Scientist: A lone tryptophan sits in a loop at the site on our target, a DeoR family transcriptional regulator from Bacillota.

The target sequence is: MKVEKRWEKIEEILSKSGSLSVQELASMLSVSETTIRRDLVKMESQNMIKRLWGGASTVAHETNENAHWQDDYILNFKRGVDTKRALSKYAASLIKDNDCVYLDAGSTTSFIPEYITSHNITIVTNGINNFQVLAEKNIRTYVPNGYINFGSSAIMSSETSGQLANLNFDLAFLGTSGLDEYAGFTTRNEHDAALKRSVLSRCGRSYILCDHSKFGMKRLYTFAGTDSVTLITDQKPDFMVEDMILVDTE

The starting minibinder, 65 residues long, is: SREELLKEAEELIKEHKEIANAGELTMEDLIDLIKSIVQRGFSIWVQIWKDEKGHYQIEIEIIQN

A model of the two together, with the target as the first chain:
Amino acid sequence: MKVEKRWEKIEEILSKSGSLSVQELASMLSVSETTIRRDLVKMESQNMIKRLWGGASTVAHETNENAHWQDDYILNFKRGVDTKRALSKYAASLIKDNDCVYLDAGSTTSFIPEYITSHNITIVTNGINNFQVLAEKNIRTYVPNGYINFGSSAIMSSETSGQLANLNFDLAFLGTSGLDEYAGFTTRNEHDAALKRSVLSRCGRSYILCDHSKFGMKRLYTFAGTDSVTLITDQKPDFMVEDMILVDTE
Amino acid sequence: SREELLKEAEELIKEHKEIANAGELTMEDLIDLIKSIVQRGFSIWVQIWKDEKGHYQIEIEIIQN
Repeated sequence: MKVEKRWEKIEEILSKSGSLSVQELASMLSVSETTIRRDLVKMESQNMIKRLWGGASTVAHETNENAHWQDDYILNFKRGVDTKRALSKYAASLIKDNDCVYLDAGSTTSFIPEYITSHNITIVTNGINNFQVLAEKNIRTYVPNGYINFGSSAIMSSETSGQLANLNFDLAFLGTSGLDEYAGFTTRNEHDAALKRSVLSRCGRSYILCDHSKFGMKRLYTFAGTDSVTLITDQKPDFMVEDMILVDTE
Repeated sequence: SREELLKEAEELIKEHKEIANAGELTMEDLIDLIKSIVQRGFSIWVQIWKDEKGHYQIEIEIIQN
């Protein structure tokens, strides 16, 4: 099939479905996923489509849920970069040679790989955003199976307990979408909450990285109480958190 | 079937190793490969490095139940 006809079919398919994964497009067009990915790079450069995490959408369709998810991630990533770097640098300093470390997805933990200086470590992560720096540092990485919502930086799993049940971590670093006095550490997604609960149940040296912008924010799902995990943060909240590390972010 | 998905994942790895041998593998290709395998239901061990010429190389072990 010629490239021009294939691109016309990609646009036609997306106009009917709004957005599709690379795997779905490859299957529908009977070509390799590599071919589809290269097509999508070129098509996006010509403003014919928008590329998403693992797929594509029409430019017009992105104004809905996919645009919202992507904008939230980018906005959160840019907010407080200096603070996030300070928290991540401190967290990375806790990693010892030969540790097996669980590393969460999300903006607050995203700088941890950058500051790793320990040797012979293993990273377990569901965070797509972590792959590039981990790869550049040649760090052996375990990646759980799962699905990826468009606009998300995270691999999600409906069978969280089964995937992590055989893994033991020396350390875990988790983010949060909000910390509430009564609800504790919270997140917006049920599968994210289940994954974090599973990680916490399998690791005694777990830390939540959270800057003060998340204080007082209560999201739908709780994954930890204020008395059950160590908080790494830039400011002391005005309510009780049992174990806390305050990092100087000057 | 799971057997078909495994064959597809193994073929993807083979294709990307061929691209790596040609010196044309990009980080975007690597991230997309990882996503493709995990979305097929396979957890993986992955290691990526740059060879002496600065080209990306990859090793993936598919975890089977």

How do they meet?

Colleague: Every structure and outcome here is computed, not measured in a lab. The binder's first strand pairs with a target strand, I44 and V46 forming backbone hydrogen bonds with target V143 and T141. Its second helix lies against target I128, F131, I148 and I155. Each variant is compared with the template, the best design so far.

Scientist: Would ordering I to N at position 31 with V to L at position 38 give me a better binder?

Colleague: No, a worse one is predicted. In the second helix, position 31 trades target F131 for I128. Position 38 keeps target V143 and I155 but loses P144, N145 and a backbone hydrogen bond to G146. Either polar asparagine or bulkier leucine could be the poor fit.

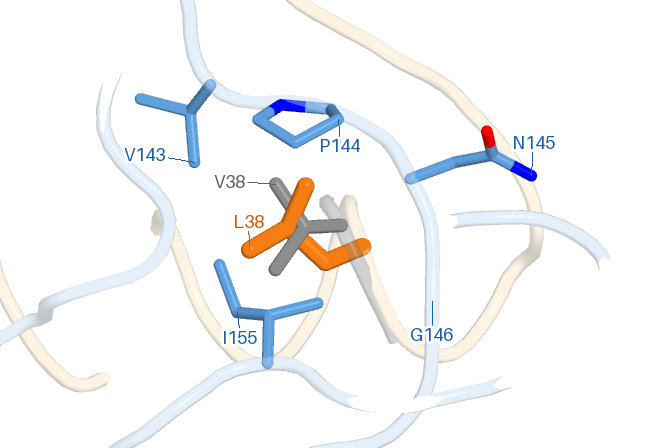
V to L at position 38 near target V143, G146 and I155, with the old side chain gray, the new orange and target residues blue. These views use one predicted model apiece and draw its polar contacts as dashes; some don't hold up in repeat predictions, and the text doesn't count them.

Scientist: Does I to V at position 63 improve recognition?

Colleague: Yes, predicted recognition improves, and the mutation enters the template. Isoleucine in this loop only grazes target Y142, whereas valine rests against it, perhaps because a smaller side chain settles more easily beside the ring. Binder Q47 also gains contact with target R140.

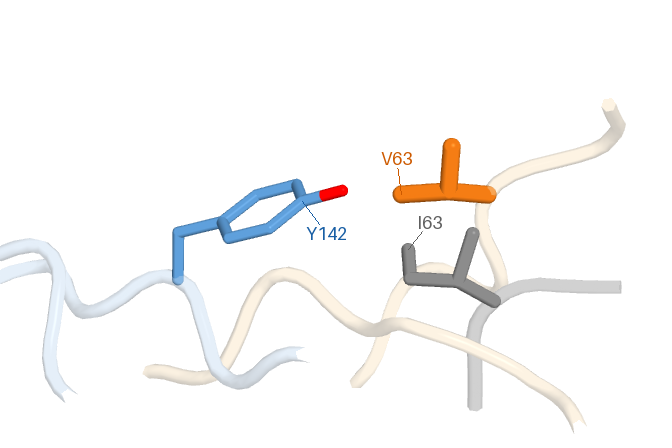
I to V at position 63 beside target Y142.

Scientist: I only have budget for improvements. Does K to V at position 35 with V to Y at position 38 qualify?

Colleague: It doesn't; predicted binding falls sharply. Position 35 keeps target I148 but exchanges I128 for G54. The tyrosine hydrogen-bonds to the backbone of target P144, while the bond to G146 disappears. Binder S43 and Q47 lose hydrogen bonds too, suggesting a wider shift that can't be assigned to either mutation alone.

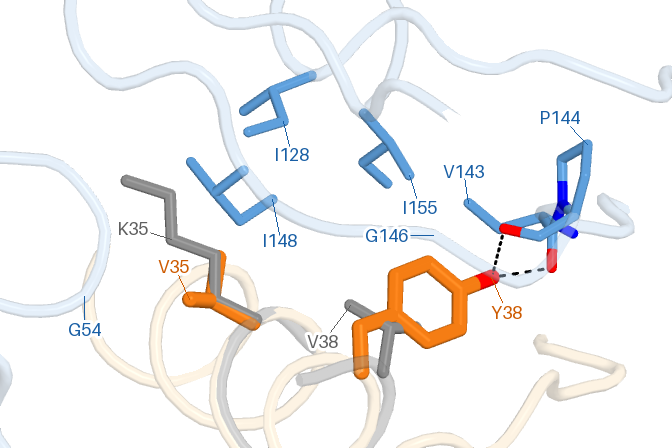
V to Y at position 38 and K to V at position 35 near target I128, P144 and I148, with the old binder overlaid on the new pose.

Scientist: G to H at position 41 would impair recognition. True?

Colleague: Not true; modelled recognition stays steady, and the template keeps glycine. Either residue in this loop merely brushes target N145, so the added ring seems to find little to hold.

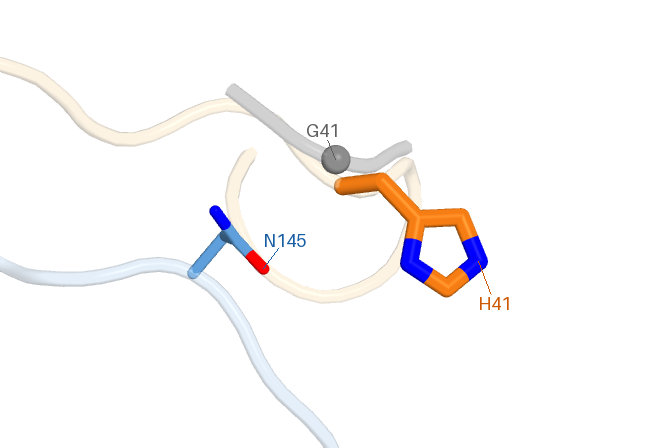
G to H at position 41 beside target N145.

Scientist: Is binding gained or reduced with K to N at position 35?

Colleague: Greatly reduced, in the prediction. Lysine lies against target I128 and I148, while asparagine keeps only I148. Lysine's long hydrocarbon stem probably suits these oily residues in a way that a short, polar side chain doesn't.

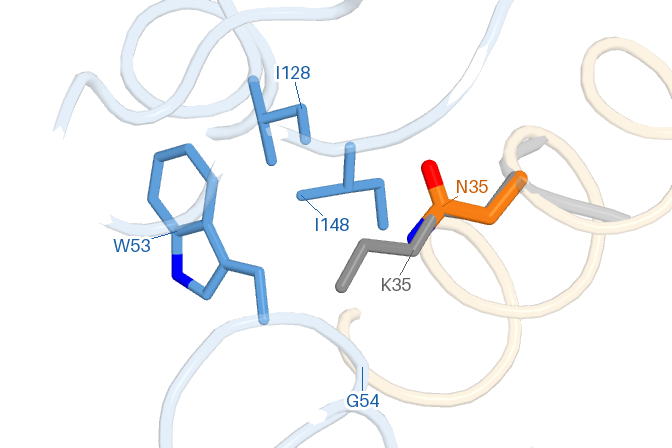
K to N at position 35 near target W53, I128 and I148, with the old binder overlaid on the new pose.

Scientist: Does Q to V at position 47 with E to D at position 61 tend to improve or spoil binding?

Colleague: It tends to improve predicted binding, so both join the template. Valine gives up glutamine's hydrogen bonds to target N138 but still touches N138 and R140. On the second strand, position 61, by now only skimming target R140, loses steady contact. Binder V46 gains target F131. Valine's preference for strands may help, but neither mutation is tested alone.

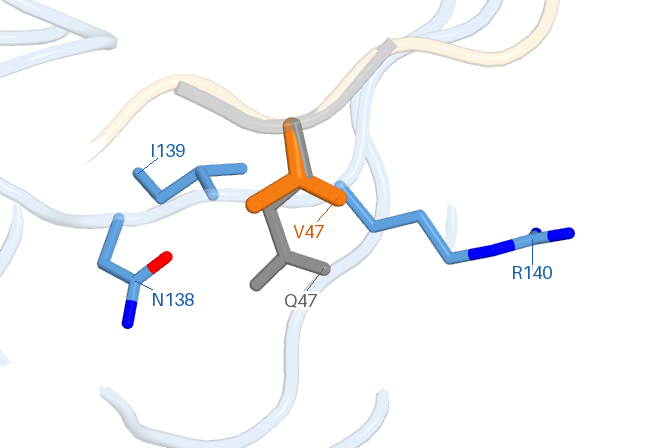
Q to V at position 47 near target N138 and R140, with the old binder overlaid on the new pose.

Scientist: Would E to H at position 15 with I to V at position 34 give me a better binder than I have now?

Colleague: No, it's expected to be worse. Position 15, in the first helix, has no lasting target contact either way. Position 34 still meets target F131, but binder V46 loses that ring, while binder Y56 gains a hydrogen bond to target Q132. Looser packing around the ring is plausible, though the histidine may also matter.

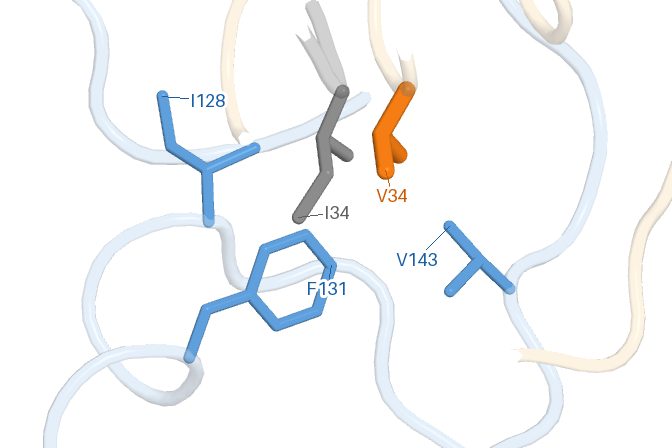
I to V at position 34 near target I128, F131 and V143.

Scientist: Does G to Y at position 41 with I to D at position 44 confer improved recognition?

Colleague: No, predicted recognition is far worse, and the binder can't be placed reliably. In the template, I44 both pairs with and presses against target V143. Aspartate would put a charge at that nonpolar contact and is a poor strand former. I suspect it, since position 41 tolerates histidine, but tyrosine there isn't cleared.

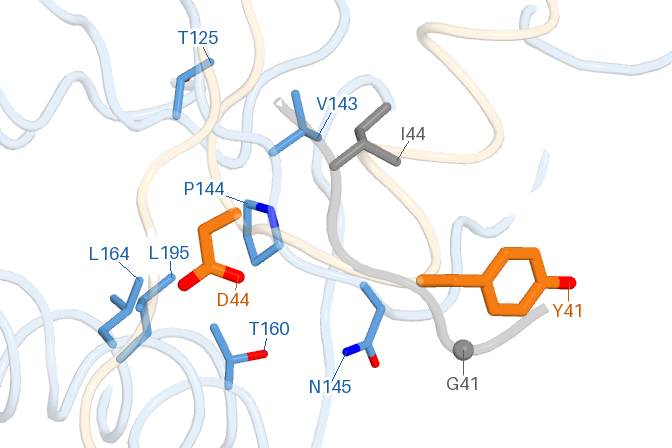
I to D at position 44 and G to Y at position 41 near target V143, P144 and N145, with the variant overlaid on the earlier pose.

Scientist: Does I to F at position 31 qualify for my budget?

Colleague: It doesn't; computed binding is flat, so isoleucine stays. In this template it touches target I128, and phenylalanine adds F131 and Q132. Binder I48 also gains a backbone hydrogen bond with target N138. The contacts don't explain why these additions bring no benefit.

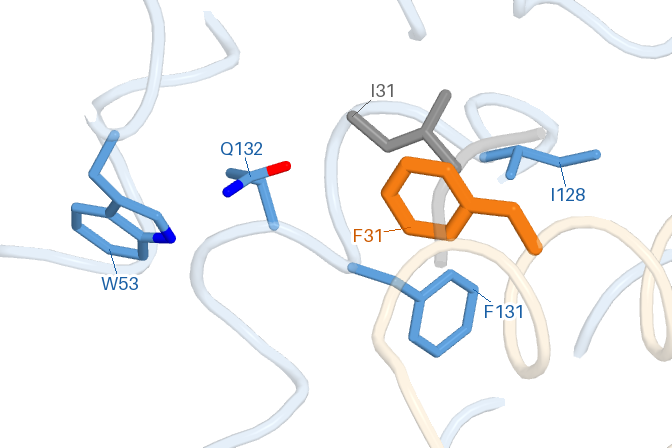
I to F at position 31 near target I128, F131 and Q132.

Scientist: Suppose I say K to L at position 35 would impair recognition. Is that true?

Colleague: Not true; recognition is predicted to improve, and leucine enters the template. It keeps lysine's contacts with target I128 and I148 and adds I155 and W53, that loop tryptophan. Binder E28 also comes against the tryptophan. Leucine likely fills this hydrophobic patch without bringing a charge into it, reaching farther than valine and matching its chemistry better than asparagine.

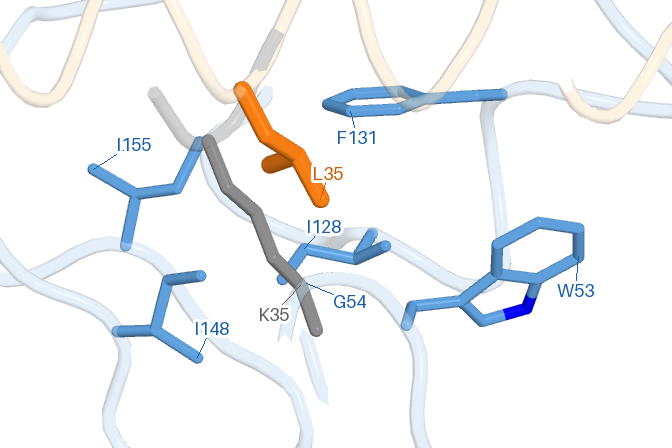
K to L at position 35 among target W53, I128, I148 and I155.

Scientist: Is binding gained or reduced with F to L at position 42?

Colleague: Neither; predicted binding is unchanged, and phenylalanine stays. Both residues make only glancing contact with target N145, so this loop side chain probably contributes little.

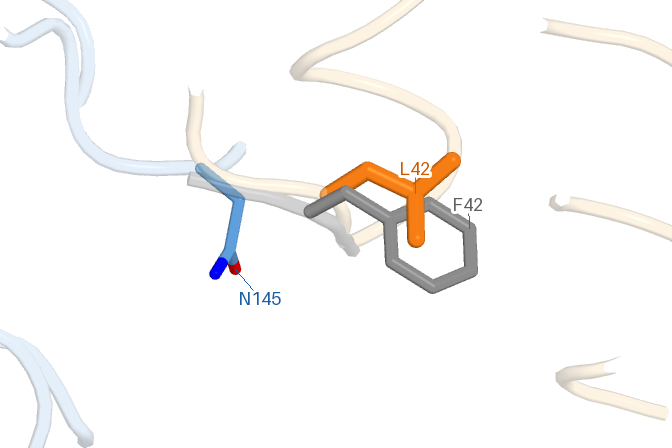
F to L at position 42 beside target N145.

Scientist: Does V to W at position 47 tend to improve binding or spoil it?

Colleague: It seems to do neither in the prediction, so the template keeps valine. Tryptophan leaves target R140 to lie against N138 and hydrogen-bond with it. The gain and loss may cancel.

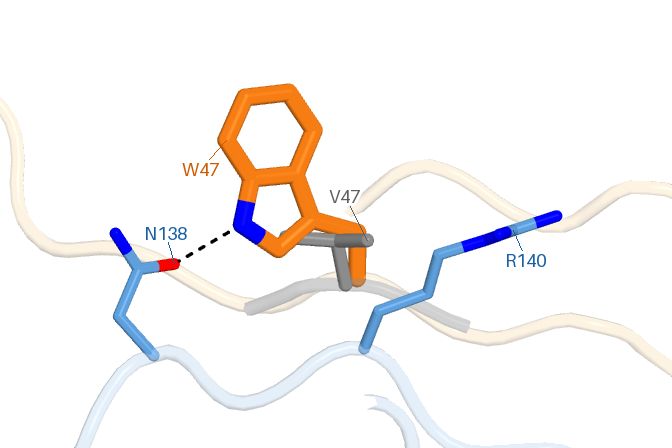
V to W at position 47 near target N138 and R140.

Scientist: Would ordering S to E at position 36 get me a better binder?

Colleague: No, an equivalent one is predicted, and serine stays. This second-helix serine hydrogen-bonds to target R37. Glutamate makes a salt bridge with that arginine but also approaches target E33, so repulsion may offset the attraction.

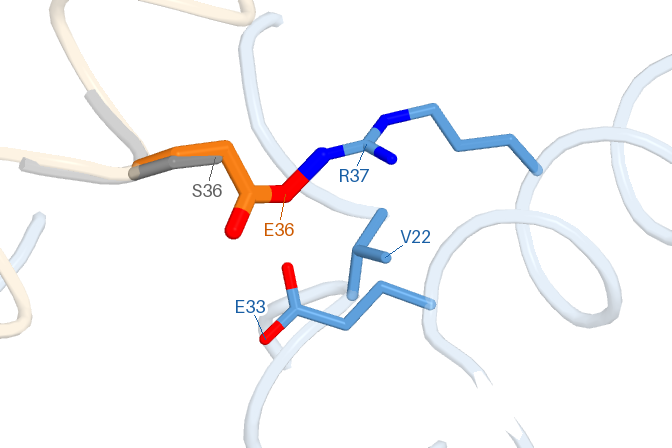
S to E at position 36 near target E33 and R37.

Scientist: Does D to A at position 32 with I to V at position 48 improve recognition?

Colleague: No; modelled recognition is unaffected, and neither is kept. In the helix, alanine loses aspartate's salt bridge to target R37. In the strand, valine keeps target A135 and adds a backbone hydrogen bond to N138. These could balance, or both could be minor.

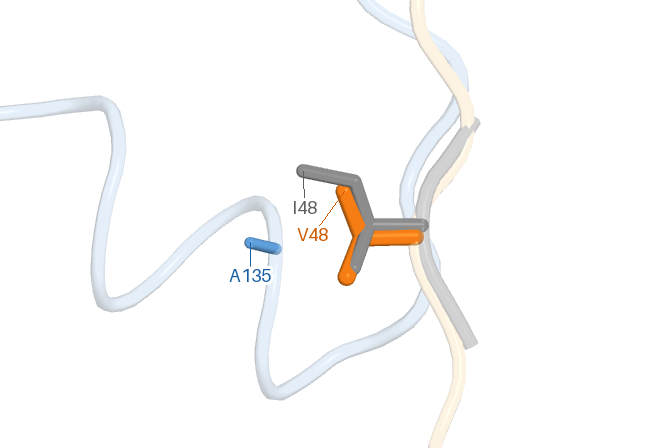
I to V at position 48 beside target A135.

Scientist: Does S to N at position 43 qualify as an improvement worth paying for?

Colleague: It doesn't; expected binding is level, so serine remains. Both loop residues hydrogen-bond to target Y142 and N145. Asparagine adds a bond to the backbone of target G162 but loses contact with P144. Either small polar residue appears to serve.

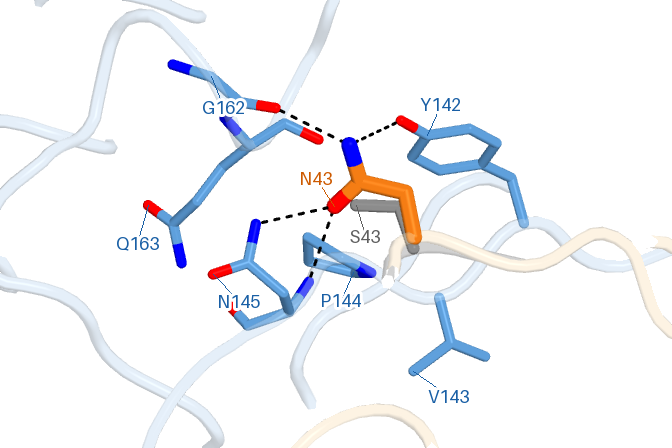
S to N at position 43 near target Y142, P144, N145 and G162.

Scientist: Which design comes out best overall?

Colleague: The one combining I to V at position 63, Q to V at position 47, E to D at position 61 and K to L at position 35. It is predicted to bind far better than the start, with a confidently modelled interface.

Its sequence is: SREELLKEAEELIKEHKEIANAGELTMEDLIDLILSIVQRGFSIWVVIWKDEKGHYQIEIDIVQN

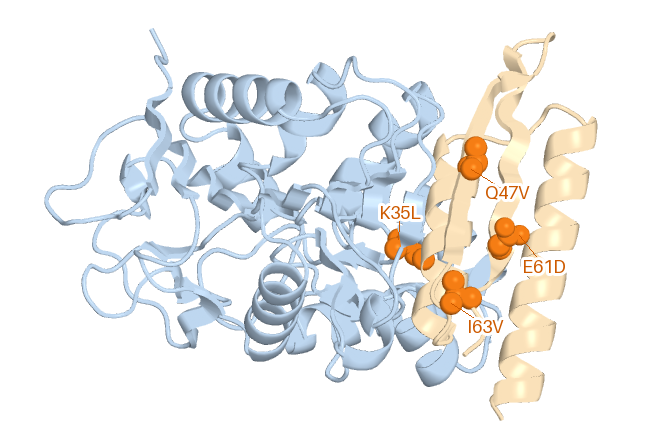
The whole final complex, with the target pale blue, the binder pale orange and side chains that differ from the start as orange spheres.

Scientist: So what does this target want from a binder?

Colleague: The predictions favor a paired strand beside a helix with a hydrophobic face. In the strand, binder I44 and V46 supply nonpolar, branched side chains and backbone bonds to target V143 and T141. Binder W45 and V63 rest on target Y142, and a small polar residue at binder position 43 bonds to target Y142 and N145. Position 47 accepts valine or tryptophan.

On the helix, they favor leucine at position 35 against target W53, I128, I148 and I155, isoleucine or phenylalanine at 31, isoleucine at 34 against target F131, and compact valine at 38, whose backbone bonds to target G146. Changes at binder positions 41 and 42, or another salt bridge to target R37, show no predicted gain.

The clearest thing to avoid is short, polar asparagine at position 35. A charge at 44, larger residues at 38, a polar one at 31 and a smaller one at 34 also look unfavorable, though that evidence comes only from paired mutations.